Interviewer: How does the starting nanobody sit on its target, the bacterial CRISPR-associated endoribonuclease Cas2?

The target is: MLLISYDISDTKLRTRFAKFLKKFGERLQYSVFEIRNSERVLINIETQIKQYFEKKFSQNDSIIIFHMSAHCKITRYGFAKNQETDLLIL

The starting design is: QVQLQESGGGLVQAGGSLRLSCAASGSIAGALLLGWYRQAPGKEREFVAAIFNETILVYADSVKGRFTISRDNAKNTVYLQMNSLKPEDTAVYYCAVVLSRRDLQLYWGQGTQVTVSS

Co-folded model of the target and the binder:
């Protein structure tokens, strides 16, 4: 299970991301989705984030992915990268 | 930094109930994630329940309808009410916290043993 929480300031980009996530899961809150599905779905989502959405972020935009089915792995794209703890997994 | 201490584990008969507590050394008000995980012998740790973004309650399918996560911000404590317990619920239960989007540090408790006898 994945929880995806995002803070995207541009309304068009935010709407496009929400429509994209609706293909894979359920909206739990305005900017929070639950994705109950496989590693393949996660790879697809992260590929689209890296190749499209992250490139269009404002300075304060972020997407956070919580991998809830295992050790609660947390991945952040965007916002405050010099404060992101998962970037220390080198 | 926050330290977490679980309590309330023990031995219980199948069909019984337990309430787990997780006391935090600091404020959990506004925490991004308050959660419970469990690990059975020889298995990977697995997700049980969480309060996400203060208001969203999320449960693993195996516990939905039997377990209830809650919190008391005044006491800096997270709870797991476990009802209709099954032998398959036998595990060490861990509290997990992420305090904010700015600090995605994941804090874990030491765990409390829950044993459900048939």
């Amino acid at each position: 299970m994945l929880l995806i929480s995002y803070d995207i300031s541009d309304t068009k980009l935010r709407t496009r991301f929400a429509k994209f996530l609706k293909k894979f899961g359920e909206r739990l809150q305005y900017s929070v989705f639950e994705i109950r599905n496989s590693e393949r779905v996660l790879i697809n989502i992260e590929t689209q984030i890296k190749q499209y959405f992250e490139k269009k972020f404002s300075q304060n935009d972020s997407i956070i992915i919580f991998h809830m089915s295992a050790h609660c792995k947390i991945t952040r794209y965007g916002f405050a990268k010099n404060q992101e703890t998962d970037l220390l997994i080198l | 930094q926050v330290q977490l201490q679980e309590s309330g584990g023990g031995l219980v008969q199948a069909g019984g109930s337990l309430r787990l507590s997780c006391a935090a050394s600091g404020s959990i008000a506004g925490a991004l994630l308050l959660g419970w995980y469990r690990q059975a012998p020889g298995k990977e740790r697995e997700f049980v329940a969480a309060i996400f973004n203060e208001t969203i309650l999320v449960y693993a399918d195996s516990v939905k309808g039997r377990f209830t996560i809650s919190r008391d911000n005044a006491k800096n404590t997270v709870y797991l009410q476990m009802n209709s317990l099954k032998p398959e619920d036998t595990a060490v239960y861990y509290c997990a916290v992420v305090l904010s989007r700015r600090d995605l540090q994941l804090y874990w408790g030491q765990g409390t043993q829950v044993t459900v006898s048939s």

Designer: It covers a largely hydrophobic set of strands. Numbering each chain sequentially, binder L32 and L33 in CDR1 meet target F66, while F52 in CDR2 lies against target L3, S5, V32 and F66. Framework Y37 and F47 cover target M68. In CDR3, R101 hydrogen-bonds to target S5 and S62, and L104 and L106 add nonpolar contacts. All structures and binding effects discussed here are computed, not measured.

Interviewer: What happens with R101N and L104I in CDR3?

Designer: The pair is predicted to weaken binding. The shorter asparagine loses arginine's hydrogen bonds to target S5, S62 and R76, and neither new residue reaches target I64. Lost reach is a plausible cause.

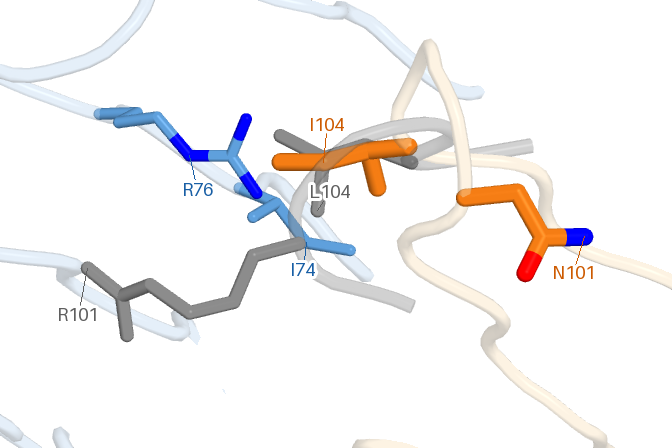
R101N and L104I near target I74 and R76, with the old binder overlaid on the new pose, old side chains gray, new ones orange and target residues blue. Here and below, any dashes link polar atoms that lie close in one sampled model; the description keeps to bonds found in a majority of the models.

Interviewer: And L32M in CDR1, with F52P and E54R in CDR2?

Designer: Weaker binding is predicted. Methionine keeps target F66, but proline gives up target S5 and F66, probably because it cannot span what the aromatic ring covers. Position 54 makes no lasting contact either way.

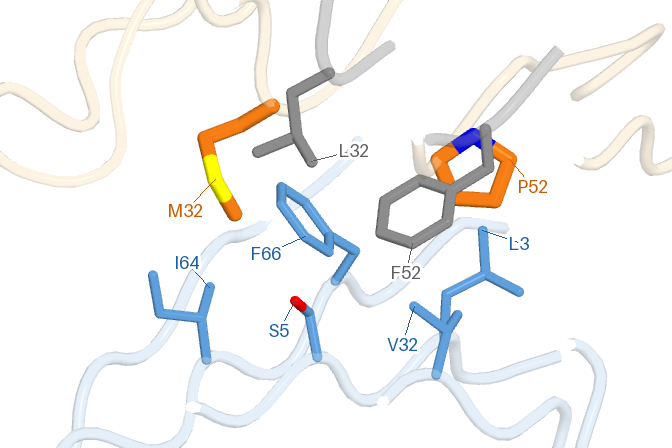
F52P and L32M beside target L3, S5, V32, I64 and F66.

Interviewer: What about D103G and L104N in CDR3?

Designer: They are predicted to weaken binding. N104 trades packing against target I64, I74 and R76 for a hydrogen bond to R76, and G103 only grazes the target. That bond seems a poor exchange for nonpolar coverage.

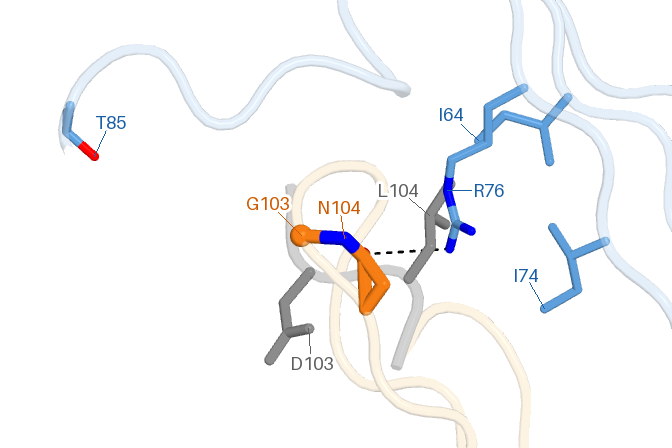
L104N and D103G beside target I64, I74, R76 and T85.

Interviewer: How do F52I and Y59Q in CDR2 fare?

Designer: Predicted binding weakens. Isoleucine holds target L3 and F66 but misses S5 and V32, while Q59 loses a faint contact with target R36. The smaller side chain at 52 may underfill the site in this pose.

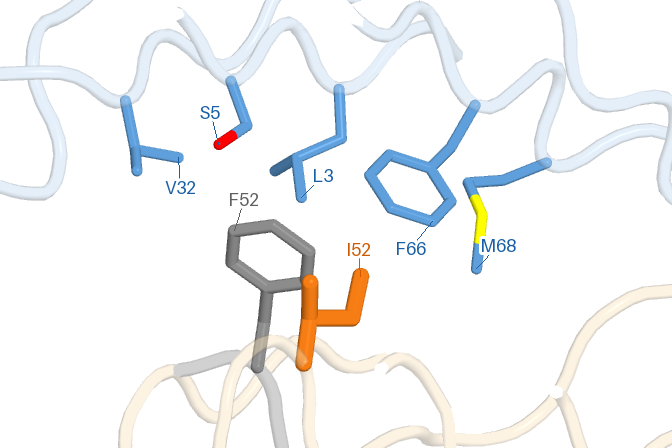
F52I among target L3, S5, V32, F66 and M68.

Interviewer: What of T55K in CDR2 and L106D in CDR3?

Designer: This variant is predicted to weaken binding greatly. Lysine loses threonine's hydrogen bond to target Q29, and aspartate abandons target C72. A charge is probably ill suited to replacing leucine's packing, though either substitution could be responsible.

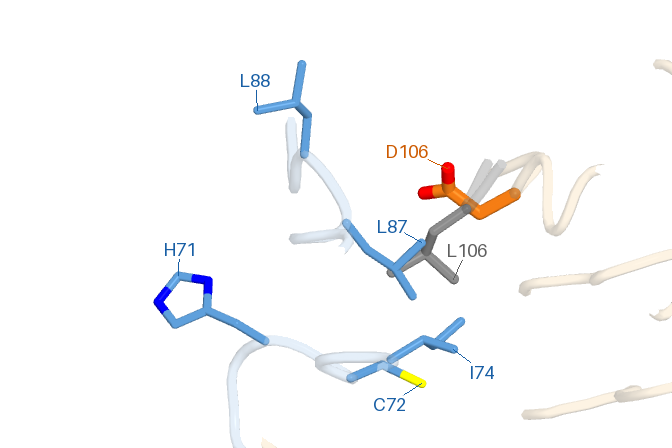
L106D near target H71, C72, I74, L87 and L88.

Interviewer: And N53V with I56V in CDR2?

Designer: They are predicted to strengthen binding, and this variant replaces the start as the running best. V53 gives up a hydrogen bond to target Q29, and V56 loses target V32, so the local contacts don't explain it. New packing elsewhere may help: binder R45, F52 and V98 meet target A70, I4 and F66, respectively.

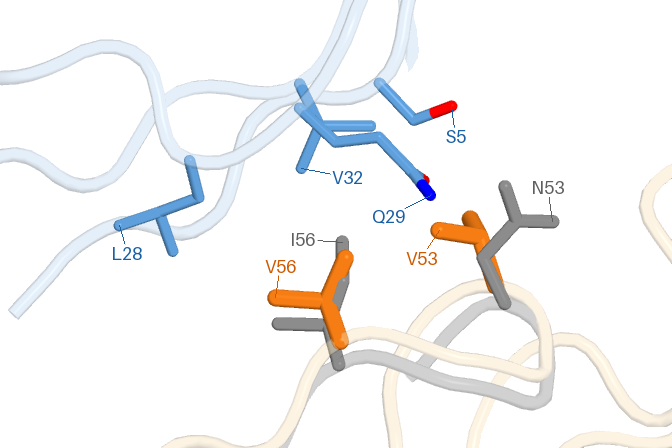
I56V and N53V beside target S5, L28, Q29 and V32.

Interviewer: What do L32I in CDR1 and V98E and L104W in CDR3 do?

Designer: Together they are predicted to weaken binding. The pose shifts, with I32 and E98 leaving target F66, and W104 keeping target R76 but losing I64 and I74. Tryptophan's bulk, or glutamate's charge against nonpolar target I74, may be the difficulty.

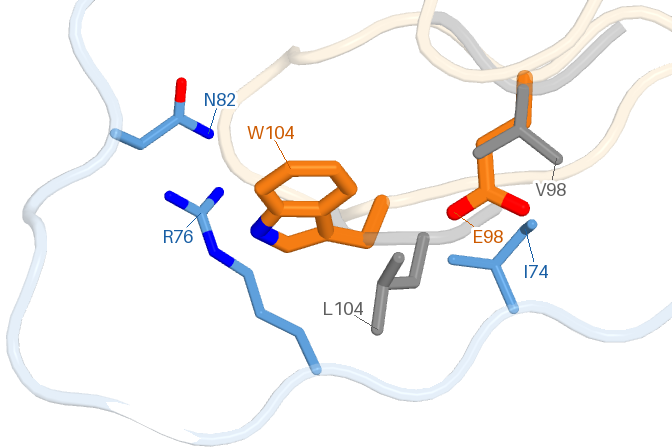
L104W and V98E near target I74, R76 and N82, with the old binder overlaid on the new pose.

Interviewer: Suppose CDR2 takes F52L, V53N and V56I?

Designer: Binding is predicted to weaken. The restored N53 hydrogen-bonds to target S5 and I56 regains target V32, but L52 loses target I4, S5 and V32. Those gains apparently fail to offset the missing ring.

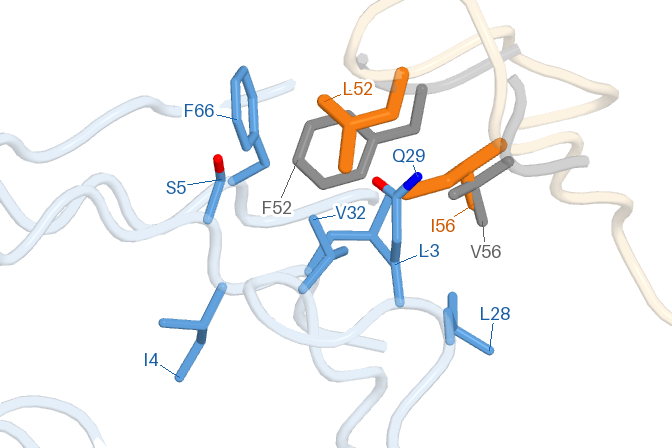
F52L and V56I among target L3, I4, S5, L28, Q29, V32 and F66.

Interviewer: And A50V, F52L and V56I in that loop?

Designer: This combination is predicted to strengthen binding and becomes the running best. In a shifted pose, L52 lies against target L3, F66 and M68, V50 brushes M68, and I56 meets target L3 and L28. Binder L33 and Y37 now reach target L90. Only V50 and V53 distinguish this from the previous variant, suggesting that leucine's value at 52 depends on its neighbours.

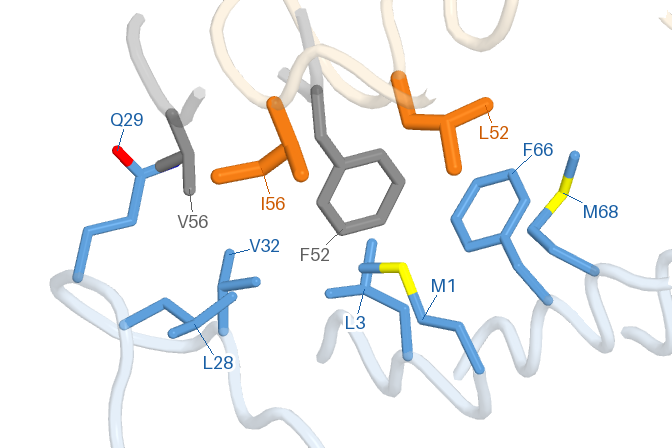
F52L and V56I among target M1, L3, L28, Q29, V32, F66 and M68.

Interviewer: What about V50T in CDR2 and R102Q in CDR3?

Designer: Much weaker binding is predicted. Glutamine keeps target R76 and F79 but loses arginine's hydrogen bond to target N60. Threonine still skims target M68, now bringing a hydroxyl near that nonpolar side chain. Either might drive the accompanying shift, which takes binder L33 and Y37 off target L90.

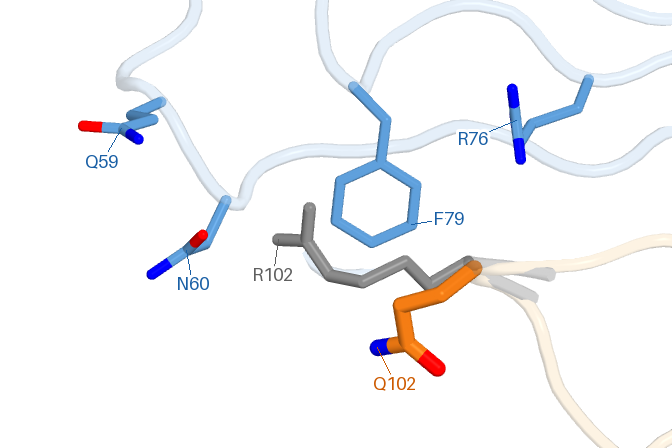
R102Q beside target Q59, N60, R76 and F79.

Interviewer: How about L32I in CDR1 and L52I in CDR2?

Designer: Predicted binding is essentially unchanged, so the leucines stay. I32 loses target I64 and I52 loses target M68, but both still touch target F66. Similar size and hydrophobicity appear sufficient here.

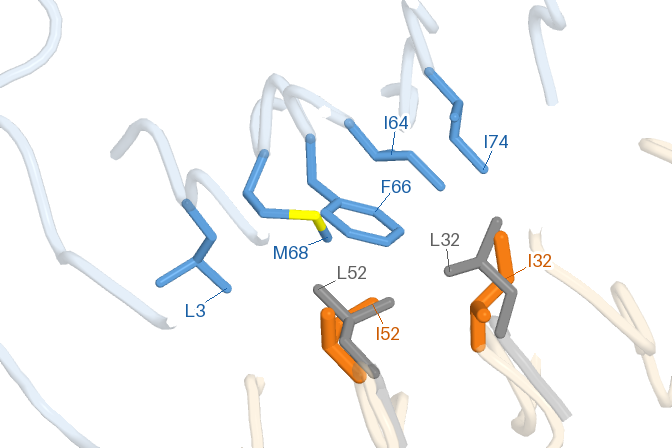
L52I and L32I beside target L3, I64, F66, M68 and I74.

Interviewer: And L32F, V58S and L106F, one in each CDR?

Designer: They are predicted to weaken binding sharply. F32 keeps leucine's partners, while S58 leaves target M1 for L3 and a hydrogen bond to target E34. F106 moves from target L88 and L90 to C72 and I74. As the pose shifts, binder L33 and Y37 also release target L90, so losing the target's tail may be the cost.

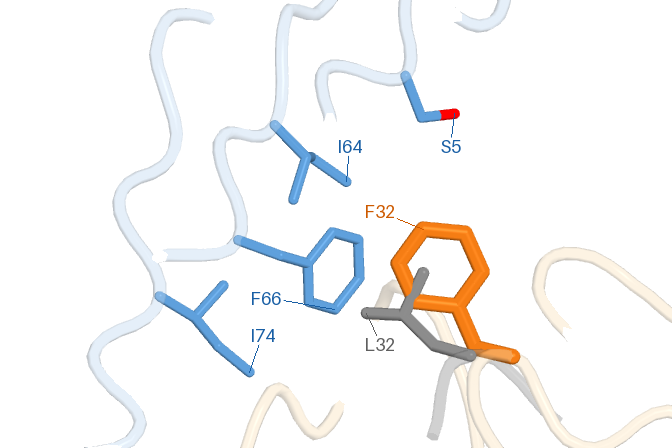
L32F near target S5, I64, F66 and I74.

Interviewer: What comes of L104F and L106V in CDR3?

Designer: The pair is predicted to strengthen binding, and both join the running best. F104 retains target R76, D86 and L88 and adds I74 and L87, while V106 still holds target L88 and L90. The broad ring plausibly bridges the sheet and tail, although its effect isn't isolated.

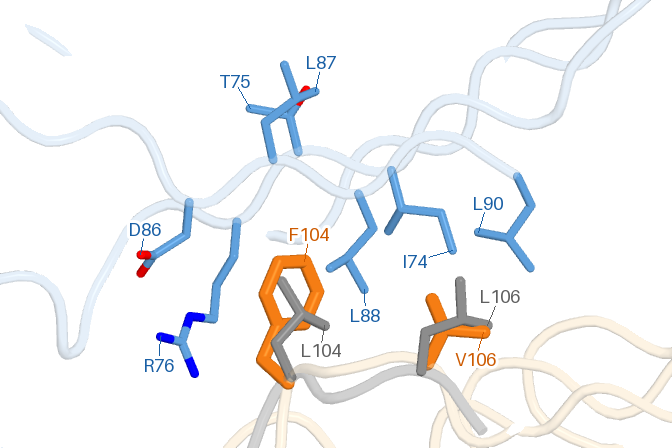
L104F and L106V among target I74, R76, D86, L87, L88 and L90.

Interviewer: What about L32M in CDR1 with L52G in CDR2?

Designer: Binding is predicted to weaken severely, and no reliable pose emerges. In the running best, these leucines together cover target L3, I64, F66 and M68. Glycine has no side chain and presumably leaves a gap, but methionine may contribute too.

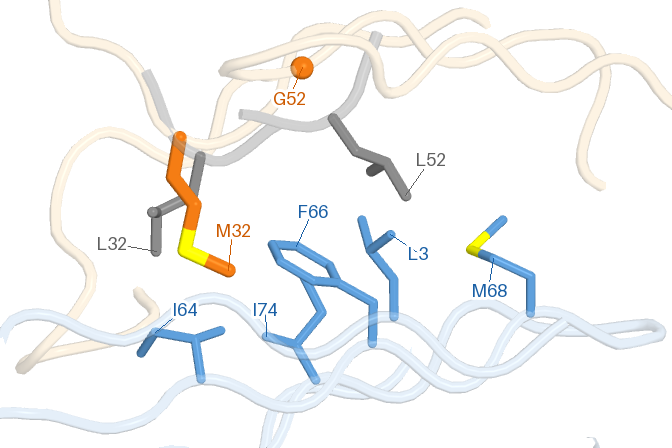
L32M and L52G overlaid on the earlier pose, near target L3, I64, F66, M68 and I74.

Interviewer: And L33A in CDR1 with V106G in CDR3?

Designer: A large weakening is predicted. Packing by L33 against target I74 and L90, and by V106 against target L88 and L90, gives way to glancing contacts. Alanine and glycine are probably too small to cover this hydrophobic surface.

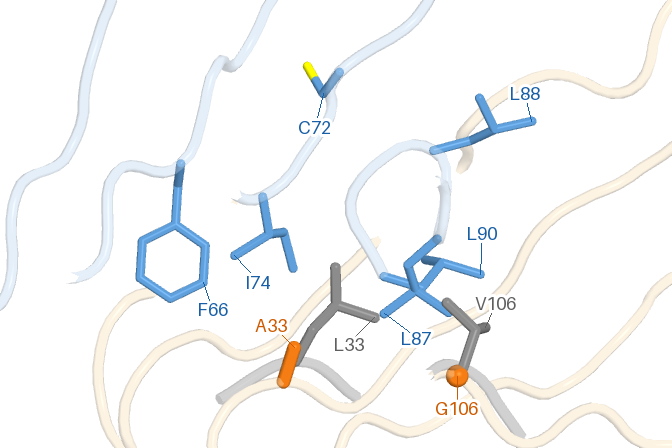
L33A and V106G beside target F66, C72, I74, L87, L88 and L90.

Interviewer: How do L32Q and L33K in CDR1 fare with I56E in CDR2?

Designer: They are predicted to weaken binding drastically, leaving the binder's placement uncertain. The replaced residues touch target L3, I64, F66, I74 and L90, all nonpolar. Burying polar or charged groups there would probably strip away their water without compensation.

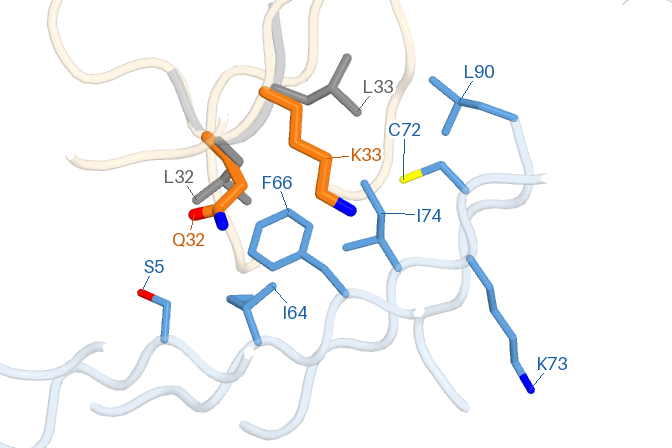
L33K and L32Q overlaid on the earlier pose, near target I64, F66, I74 and L90.

Interviewer: What about L32E in CDR1 and L52R in CDR2?

Designer: Predicted binding is far weaker, with no dependable pose to inspect. Both leucines normally flank target F66, and that hydrophobic patch seems to offer little to charged replacements.

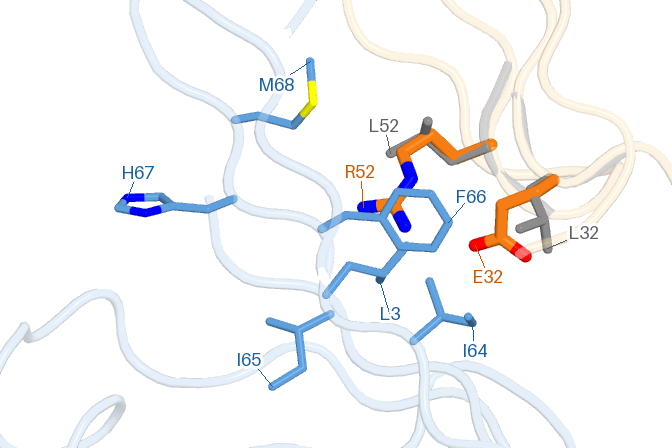
L52R and L32E overlaid on the earlier pose, near target L3, I64, F66 and M68.

Interviewer: Which design comes out best overall?

Designer: The one carrying A50V, F52L, N53V, L104F and L106V, with position 56 back at isoleucine. It is predicted to bind far more strongly than the start, with a confidently modelled interface.

Its sequence is: QVQLQESGGGLVQAGGSLRLSCAASGSIAGALLLGWYRQAPGKEREFVAVILVETILVYADSVKGRFTISRDNAKNTVYLQMNSLKPEDTAVYYCAVVLSRRDFQVYWGQGTQVTVSS

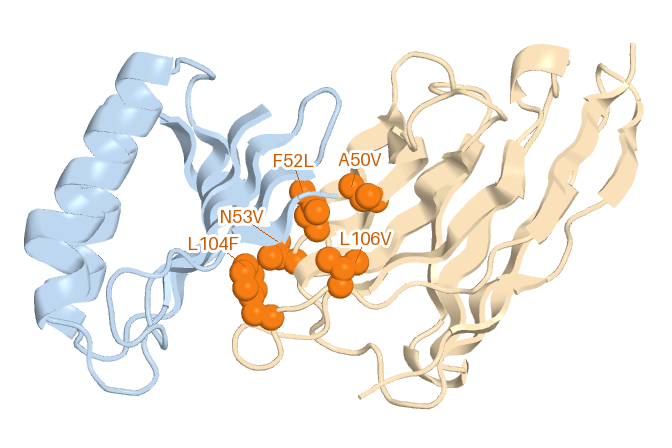
The final complex, with the target pale blue, the binder pale orange and side chains that differ from the start as orange spheres.

Interviewer: What does this target want from a binder?

Designer: The predictions favor hydrophobic coverage of its strands and tail. Medium aliphatic side chains at binder 32 and 52, with valine at 53, surround target F66, while binder F47, I56 and V58 cover target M68, L3 and M1. Binder L33, Y37, V98, V106 and W108 hold target L88 or L90, and phenylalanine at 104 spans target I74 and the tail.

They also favor keeping long polar side chains in CDR3, where R101 hydrogen-bonds to target S5 and S62 and R102 to target N60, along with binder T55's bond to target Q29.

They disfavor charged or polar groups at the hydrophobic positions, cutting those side chains down to glycine or alanine, and shortening the arginines. Extra bulk is no general remedy. Because the substitutions come in groups, these preferences apply most safely to combinations and the poses they produce.